Nanobody mutations at a bacterial toxin surface

The nanobody covers a face of this bacterial toxin made of beta strands, the end of a helix and neighboring loops, where acidic side chains lie among aromatic and aliphatic ones. The structures and binding outcomes here are all predictions, with no affinity measurements behind them.

Target: MKDIRWNTEKNQKLIDERGISFENIVDYLERGEILEVFDHPNQDKYKAQKVFSIQITDYVYLVPFVETESEIFLKTIIPSRQATKKHRGGK

Starting nanobody: DVQLVESGGGLVQPGGSLRLSCAASESIAGISLLAWYRQGPGEQRELVAVIFKTGLILYADSVKGRFTISRDNAKNMVYLLMSNLRPEDTAVYYCNRSANAPWGQGTQVTVSS

This is the structural model for those sequences.
Amino acid sequence: MKDIRWNTEKNQKLIDERGISFENIVDYLERGEILEVFDHPNQDKYKAQKVFSIQITDYVYLVPFVETESEIFLKTIIPSRQATKKHRGGK
Amino acid sequence: DVQLVESGGGLVQPGGSLRLSCAASESIAGISLLAWYRQGPGEQRELVAVIFKTGLILYADSVKGRFTISRDNAKNMVYLLMSNLRPEDTAVYYCNRSANAPWGQGTQVTVSS
């Protein structure tokens, strides 16, 4: 998708370290596999950043992004124990 | 902070259509994204559709081909056109810019024969 972009070096690090890429994330976005979208909790430091919450297999990933007039820029991919527990209905 | 008010819900037969409206208290032209969620009886709130300022649109798999989200920046409105409605679409529908922002009262959609 030409309106979704990311840093190529960051993508390679994510592949090397976590086995997951921004291309994988785009696939999930295009399939509508999004749990929710929310404002980054730290708006003082990350003003205007938003976060996709996406389930991939048994785990929930948070994908911070920014939106300009012409594109969506994905920042990173973060596995989240808290979001995974919340999605599974943890008690 | 922008206030979003949902309307247009109602009782409809299976196979019917409804158009939900989301009226914003101020300009939405600068708002990054706007989304519709829904919450059925005894269920968790789920994302239905997202429309971005860039014009990108994403739909939940369960509604693809049946629902259409749109935004009218000149009127400060977001719409959800729902077609071929099913009993499973019964829910309170909410419009929001962020899942961690305050939720409105929503608008009830009931699909029943």

Numbering runs sequentially along each chain, without an antibody scheme. Mutations are always in the binder, and each variant is built on and compared with the best design so far.

Leu56Ile changes a CDR2 residue that only grazes target Met1 and Ile72. It makes predicted binding essentially no different and is not kept. Isoleucine rests against target Asp3 and Ile72, and binder Thr54 gains a hydrogen bond to target Glu67. This edge of the site seems to accept either aliphatic shape.

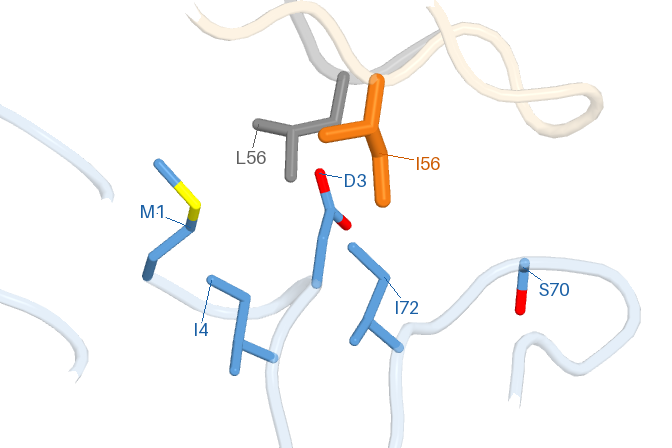
Leu56Ile near target Met1, Asp3 and Ile72, with the old side chain gray, the new one orange and target residues blue. These views use one predicted model apiece and draw its polar contacts as dashes; the text goes by what most predictions agree on, which may be fewer bonds.

Ser98Gly removes a CDR3 side chain that lies against target Phe38 and Asp39, where the serine hydrogen-bonds to the Asp39 backbone. With it in place, the target is predicted to be engaged far worse, and it is dropped. No reliable pose emerges. Glycine probably costs packing and makes the loop too flexible.

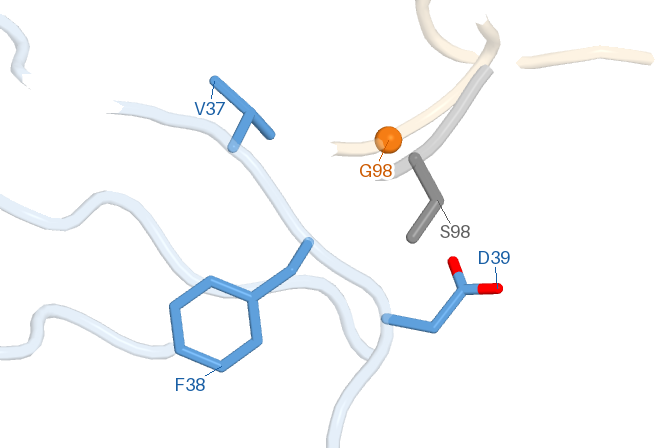
Ser98Gly, overlaid on the earlier pose, beside target Val37, Phe38 and Asp39.

Phe52Tyr adds a hydroxyl to the CDR2 ring nestled among target Phe52, Phe65, Glu67 and Ile72. In its presence, predicted binding appears greatly diminished, so phenylalanine stays. The complex cannot be placed with confidence. This largely hydrophobic pocket may have neither room nor a partner for the hydroxyl.

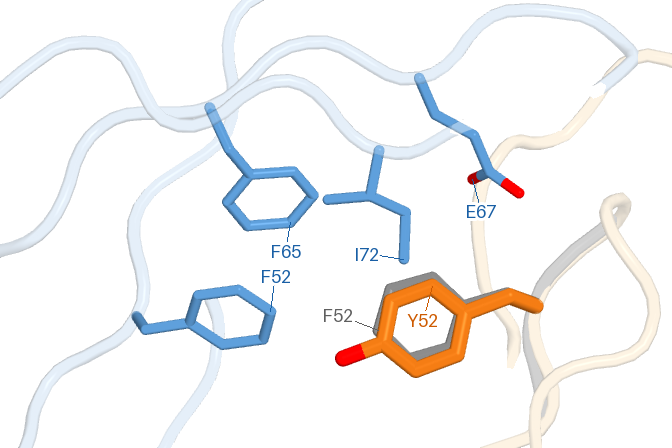
Phe52Tyr, overlaid on the earlier pose, among target Phe52, Phe65, Glu67 and Ile72.

Tyr59Leu replaces a CDR2 residue that just brushes target Arg31 and Gly32. The modeled complex suggests that it tightens binding, and it becomes the best design so far. Leucine is equally peripheral, though binder Arg97 gains a backbone hydrogen bond with target Lys50. The local contacts do not explain the gain.

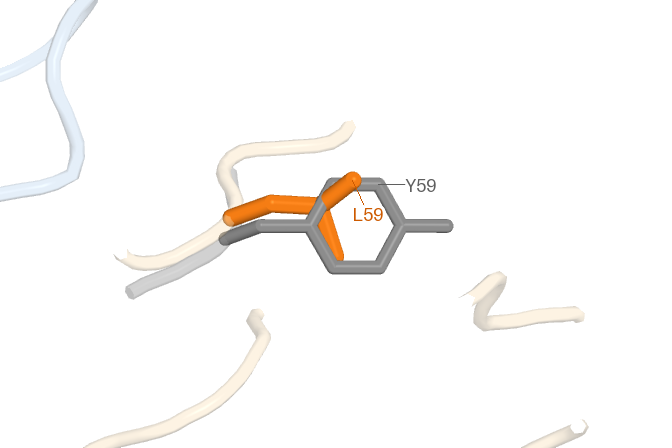
Tyr59Leu, with no target residue close enough to draw.

Ser98Gly now comes on the Leu59 background, where the serine still meets target Phe38 and Asp39. It makes predicted binding much weaker and is discarded. Again there is no dependable pose, suggesting that the need for a side chain here persists.

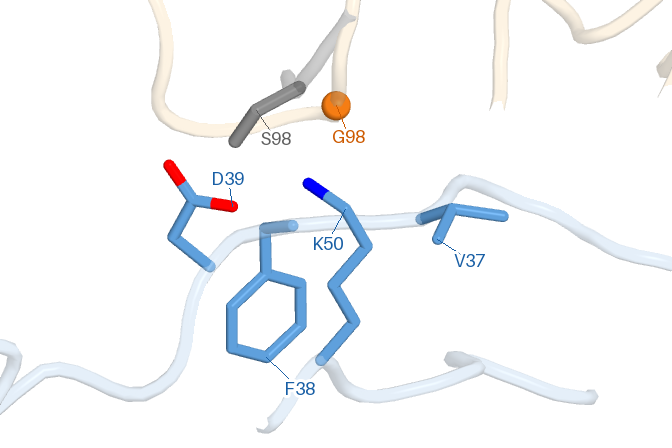
Ser98Gly, overlaid on the earlier pose, near target Phe38, Asp39 and Lys50.

Ser98Thr adds a methyl branch to that same serine beside target Phe38 and Asp39. With it in place, the modeled target is engaged worse, and serine stays. Threonine hydrogen-bonds to target Asp39 and extends its packing to Val37 and Lys50, but binder Arg97 loses its backbone bond with Lys50. The branch likely crowds a tight spot, so extra contact need not mean a better fit.

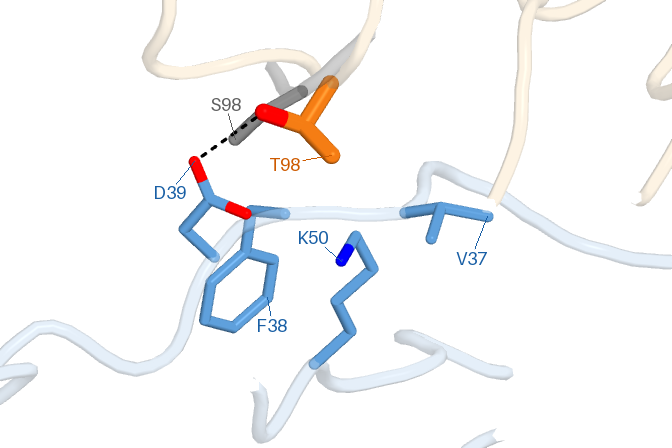
Ser98Thr beside target Val37, Phe38, Asp39 and Lys50.

Leu56Met lengthens a residue that now leans on target Met1 and Ile4. In its presence, predicted binding appears about the same, so leucine remains. Methionine keeps those neighbors and also reaches target Ile72, which again suggests a patch tolerant of different aliphatic chains.

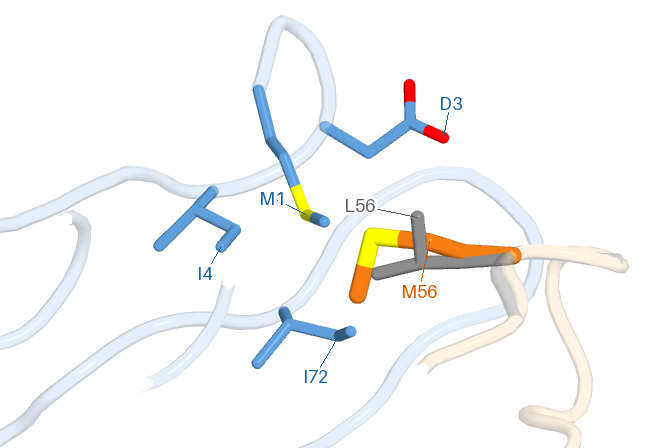
Leu56Met near target Met1, Ile4 and Ile72.

Leu33Trp/Phe52Ile/Thr54Val alters CDR1 and CDR2 together. Binder Leu33 sits on target Val37, Lys50 and Phe65, binder Phe52 fills its pocket, and binder Thr54 touches target Glu67, Ser70 and Glu71. Modeling suggests that the set loosens binding greatly, and it is dropped. No convincing pose is found. Crowding by tryptophan or loss of the phenyl ring could be responsible, but the effects cannot be separated.

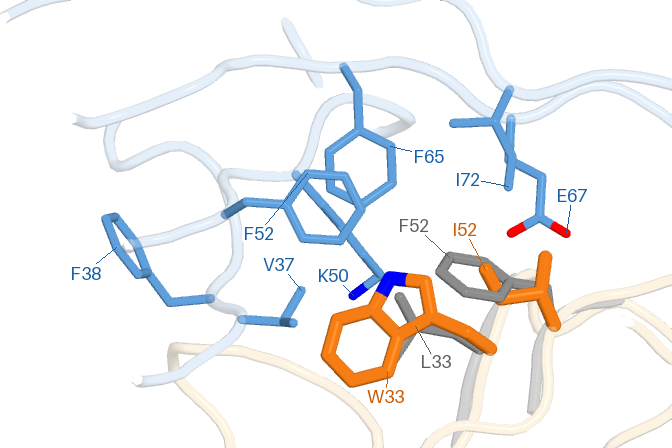
Leu33Trp and Phe52Ile, overlaid on the earlier pose, near target Val37, Lys50, Phe52 and Phe65.

Thr54Met alone changes the threonine lying on target Glu67, Ser70 and Glu71, with a backbone hydrogen bond to Glu67. It makes predicted binding stronger and is carried forward. Methionine retains those contacts and reaches target Asp3, so its length plausibly covers more of this rim. Other contacts shift too: binder Leu58 trades target Ile34 for Phe52, and binder Ser98 loses target Phe38.

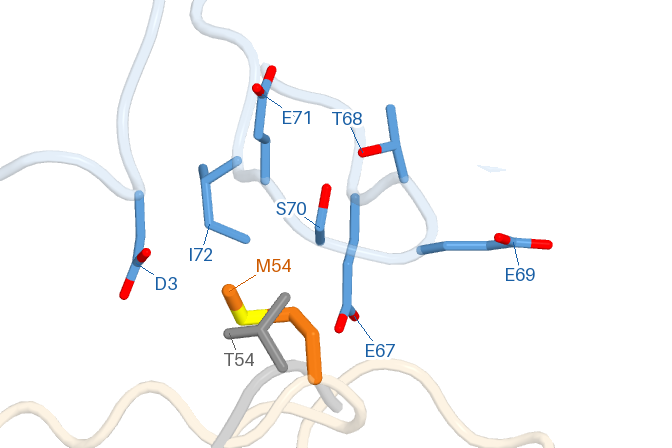
Thr54Met among target Asp3, Glu67, Ser70 and Glu71.

Lys53Asn/Ala99Leu/Asn100Val replaces residues involved in backbone hydrogen bonds with target Glu67, Val37 and Asp39, respectively. Binder Ala99 also touches target Glu36, and binder Asn100 target Phe38. With these mutations in place, predicted engagement is far worse, and none is kept. The pose becomes uncertain. Bulkier or less polar CDR3 side chains may disturb pairing with the target strand, though Lys53Asn could also contribute.

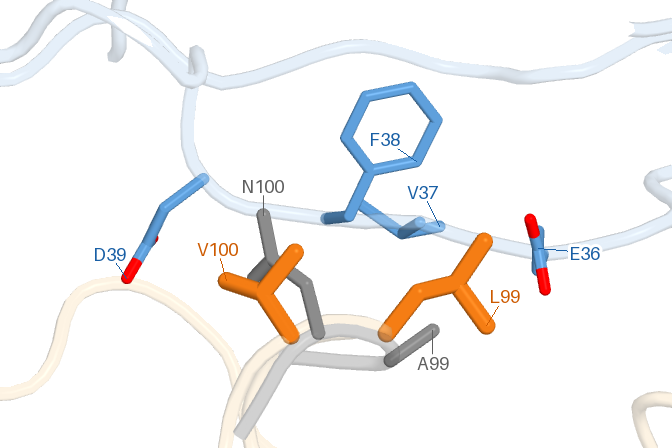
Ala99Leu and Asn100Val, overlaid on the earlier pose, along target Glu36 to Asp39.

Leu34Ile/Ile57Lys/Ala99Ser changes CDR1 and CDR2 positions with no steady target contact, plus the alanine that touches target Glu36 and pairs backbones with Val37. In their presence, predicted binding appears enhanced, making this the best design so far. Ile34 and Lys57 of the binder still make no steady contact. Ser99 keeps the pairing and adds hydrogen bonds to target Glu36 and the Val37 backbone, while binder Ser98 regains target Phe38. A small hydroxyl plausibly suits this strand edge, but no variant isolates its contribution.

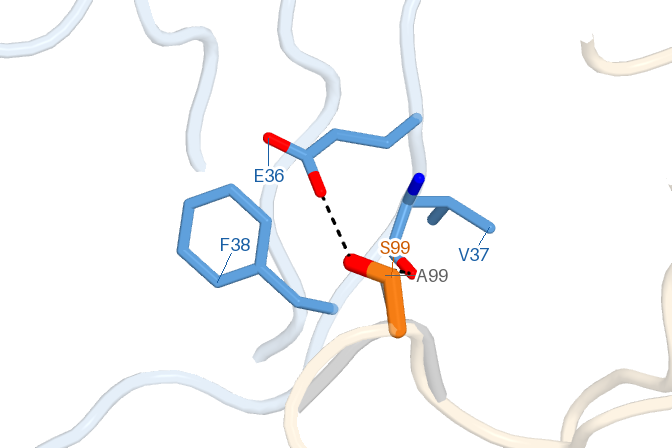
Ala99Ser beside target Glu36, Val37 and Phe38.

Ser98Trp puts a large ring where serine meets target Phe38 and Asp39. The model suggests that it loosens binding severely, so it is set aside. No trustworthy pose results, most likely because the indole cannot fit.

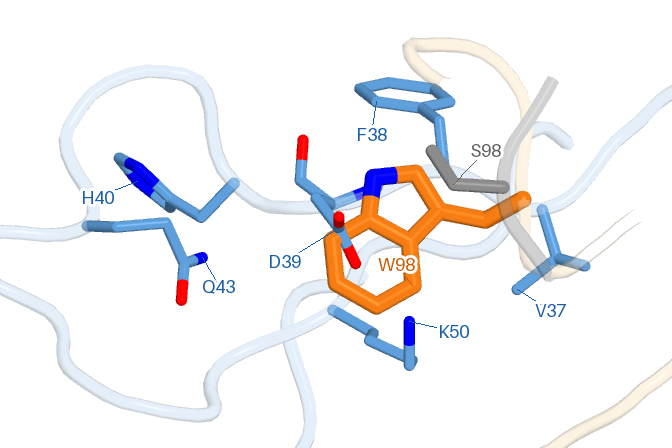
Ser98Trp, overlaid on the earlier pose, near target Phe38, Asp39, His40 and Gln43.

Lys53Asn/Leu58Ala/Ser98Arg changes the lysine with a backbone bond to target Glu67, the CDR2 leucine now on target Met1 and Leu29, and the serine by target Asp39. The set makes predicted binding much weaker and is not retained. No pose is well supported. Arginine may be too large, and alanine probably gives up hydrophobic cover, but no single cause is established.

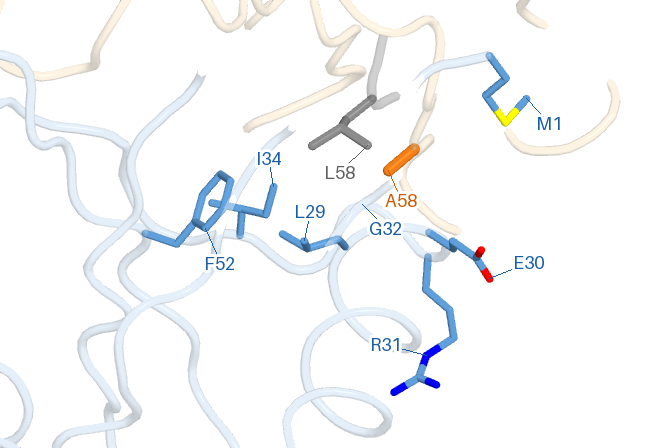
Leu58Ala near target Met1, Leu29, Ile34 and Phe52.

Leu59Pro swaps a residue that skims target Glu30, Arg31 and Gly32. With it in place, the target is predicted to be engaged worse, so leucine stays. Proline hardly meets the target either, but binder Asp61 loses its packing on target Arg31, while binder Leu58 picks up target Ile34. Proline's constrained backbone may reposition these neighbors.

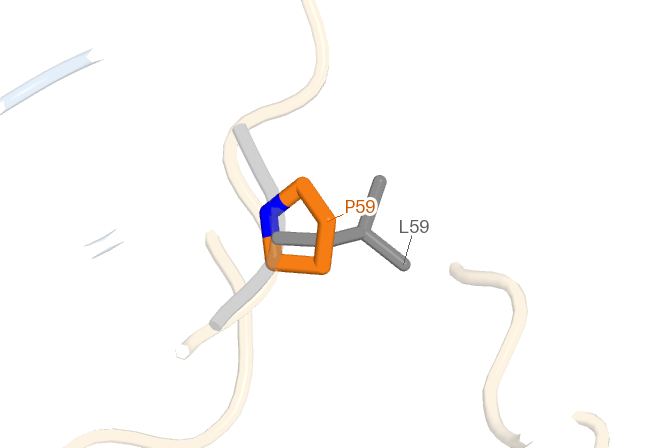
Leu59Pro, with no target residue within drawing range.

Ser98Ala removes only the hydroxyl from the serine against target Phe38 and Asp39. In its presence, predicted binding appears largely unaffected, and the best design so far stands. Alanine keeps the packing without the hydrogen bond, and binder Asn100 gains packing on target Asp39. A small side chain thus seems to matter more than the hydroxyl.

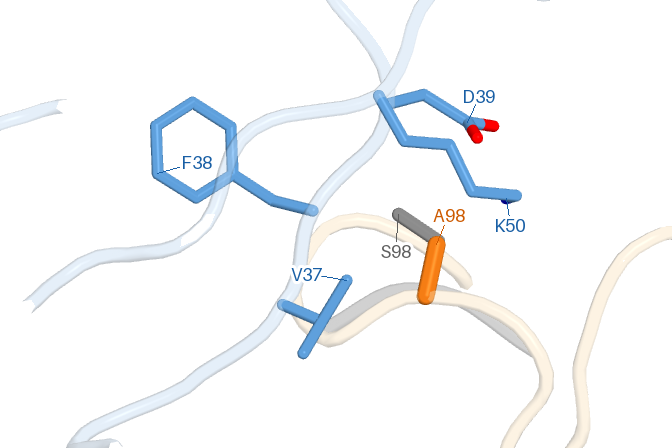
Ser98Ala beside target Phe38 and Asp39.

Lys53Ser/Met54Ser/Leu56Phe reworks CDR2, where Lys53 and Met54 make backbone bonds with target Glu67, Met54 spreads over target Asp3 and Ser70 to Ile72, and Leu56 covers target Met1 and Ile4. The modeled complex suggests looser binding, and the set is dropped. Both serines hydrogen-bond to target Glu67, and phenylalanine contacts target Met1, Lys2 and Ile72. The new bonds may not repay the lost methionine packing, although the mutations are not tested separately.

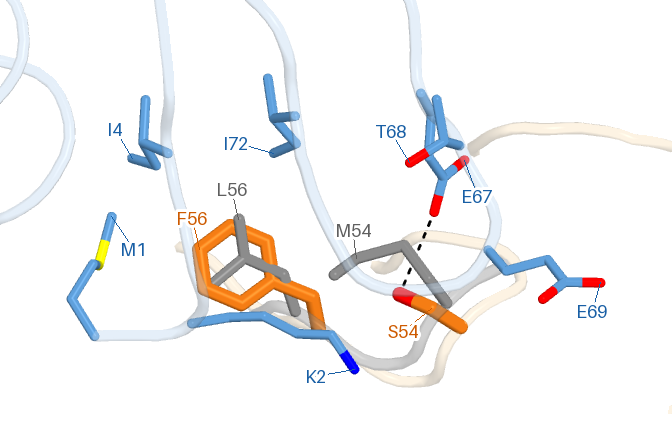
Met54Ser and Leu56Phe near target Met1, Lys2, Glu67 and Ile72.

The overall best design is Leu34Ile/Thr54Met/Ile57Lys/Tyr59Leu/Ala99Ser, predicted to bind far better than the start, with a confidently modeled interface.

Final nanobody: DVQLVESGGGLVQPGGSLRLSCAASESIAGISLIAWYRQGPGEQRELVAVIFKMGLKLLADSVKGRFTISRDNAKNMVYLLMSNLRPEDTAVYYCNRSSNAPWGQGTQVTVSS

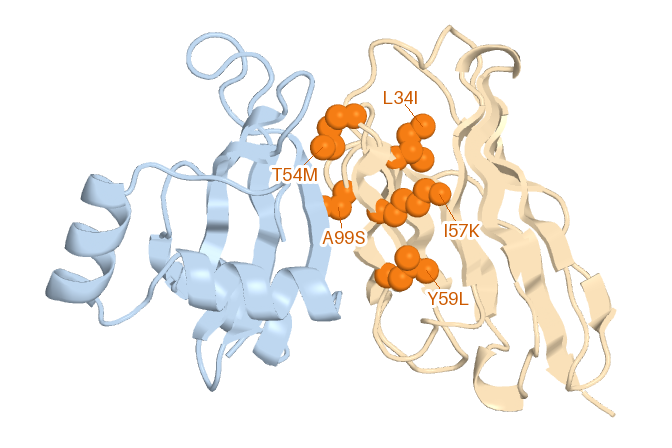
The final complex, with the target pale blue, the binder pale orange and side chains that differ from the start as orange spheres.

The predictions favor a binder that combines hydrophobic packing with close pairing along target Glu36 to Asp39. They favor phenylalanine at binder position 52, in the pocket by target Phe52, Phe65 and Ile72, supported by leucines at 33 and 58, though those leucines were changed only in combinations. Binder position 54 does well with a long methionine and a backbone bond to target Glu67, 56 accepts several aliphatic residues, and 59 prefers leucine to tyrosine or proline.

Along the target strand, the predictions favor serine or alanine at binder position 98 and, less certainly, serine at 99 and asparagine at 100. They argue against tyrosine at 52, and against glycine, branching or bulk at 98.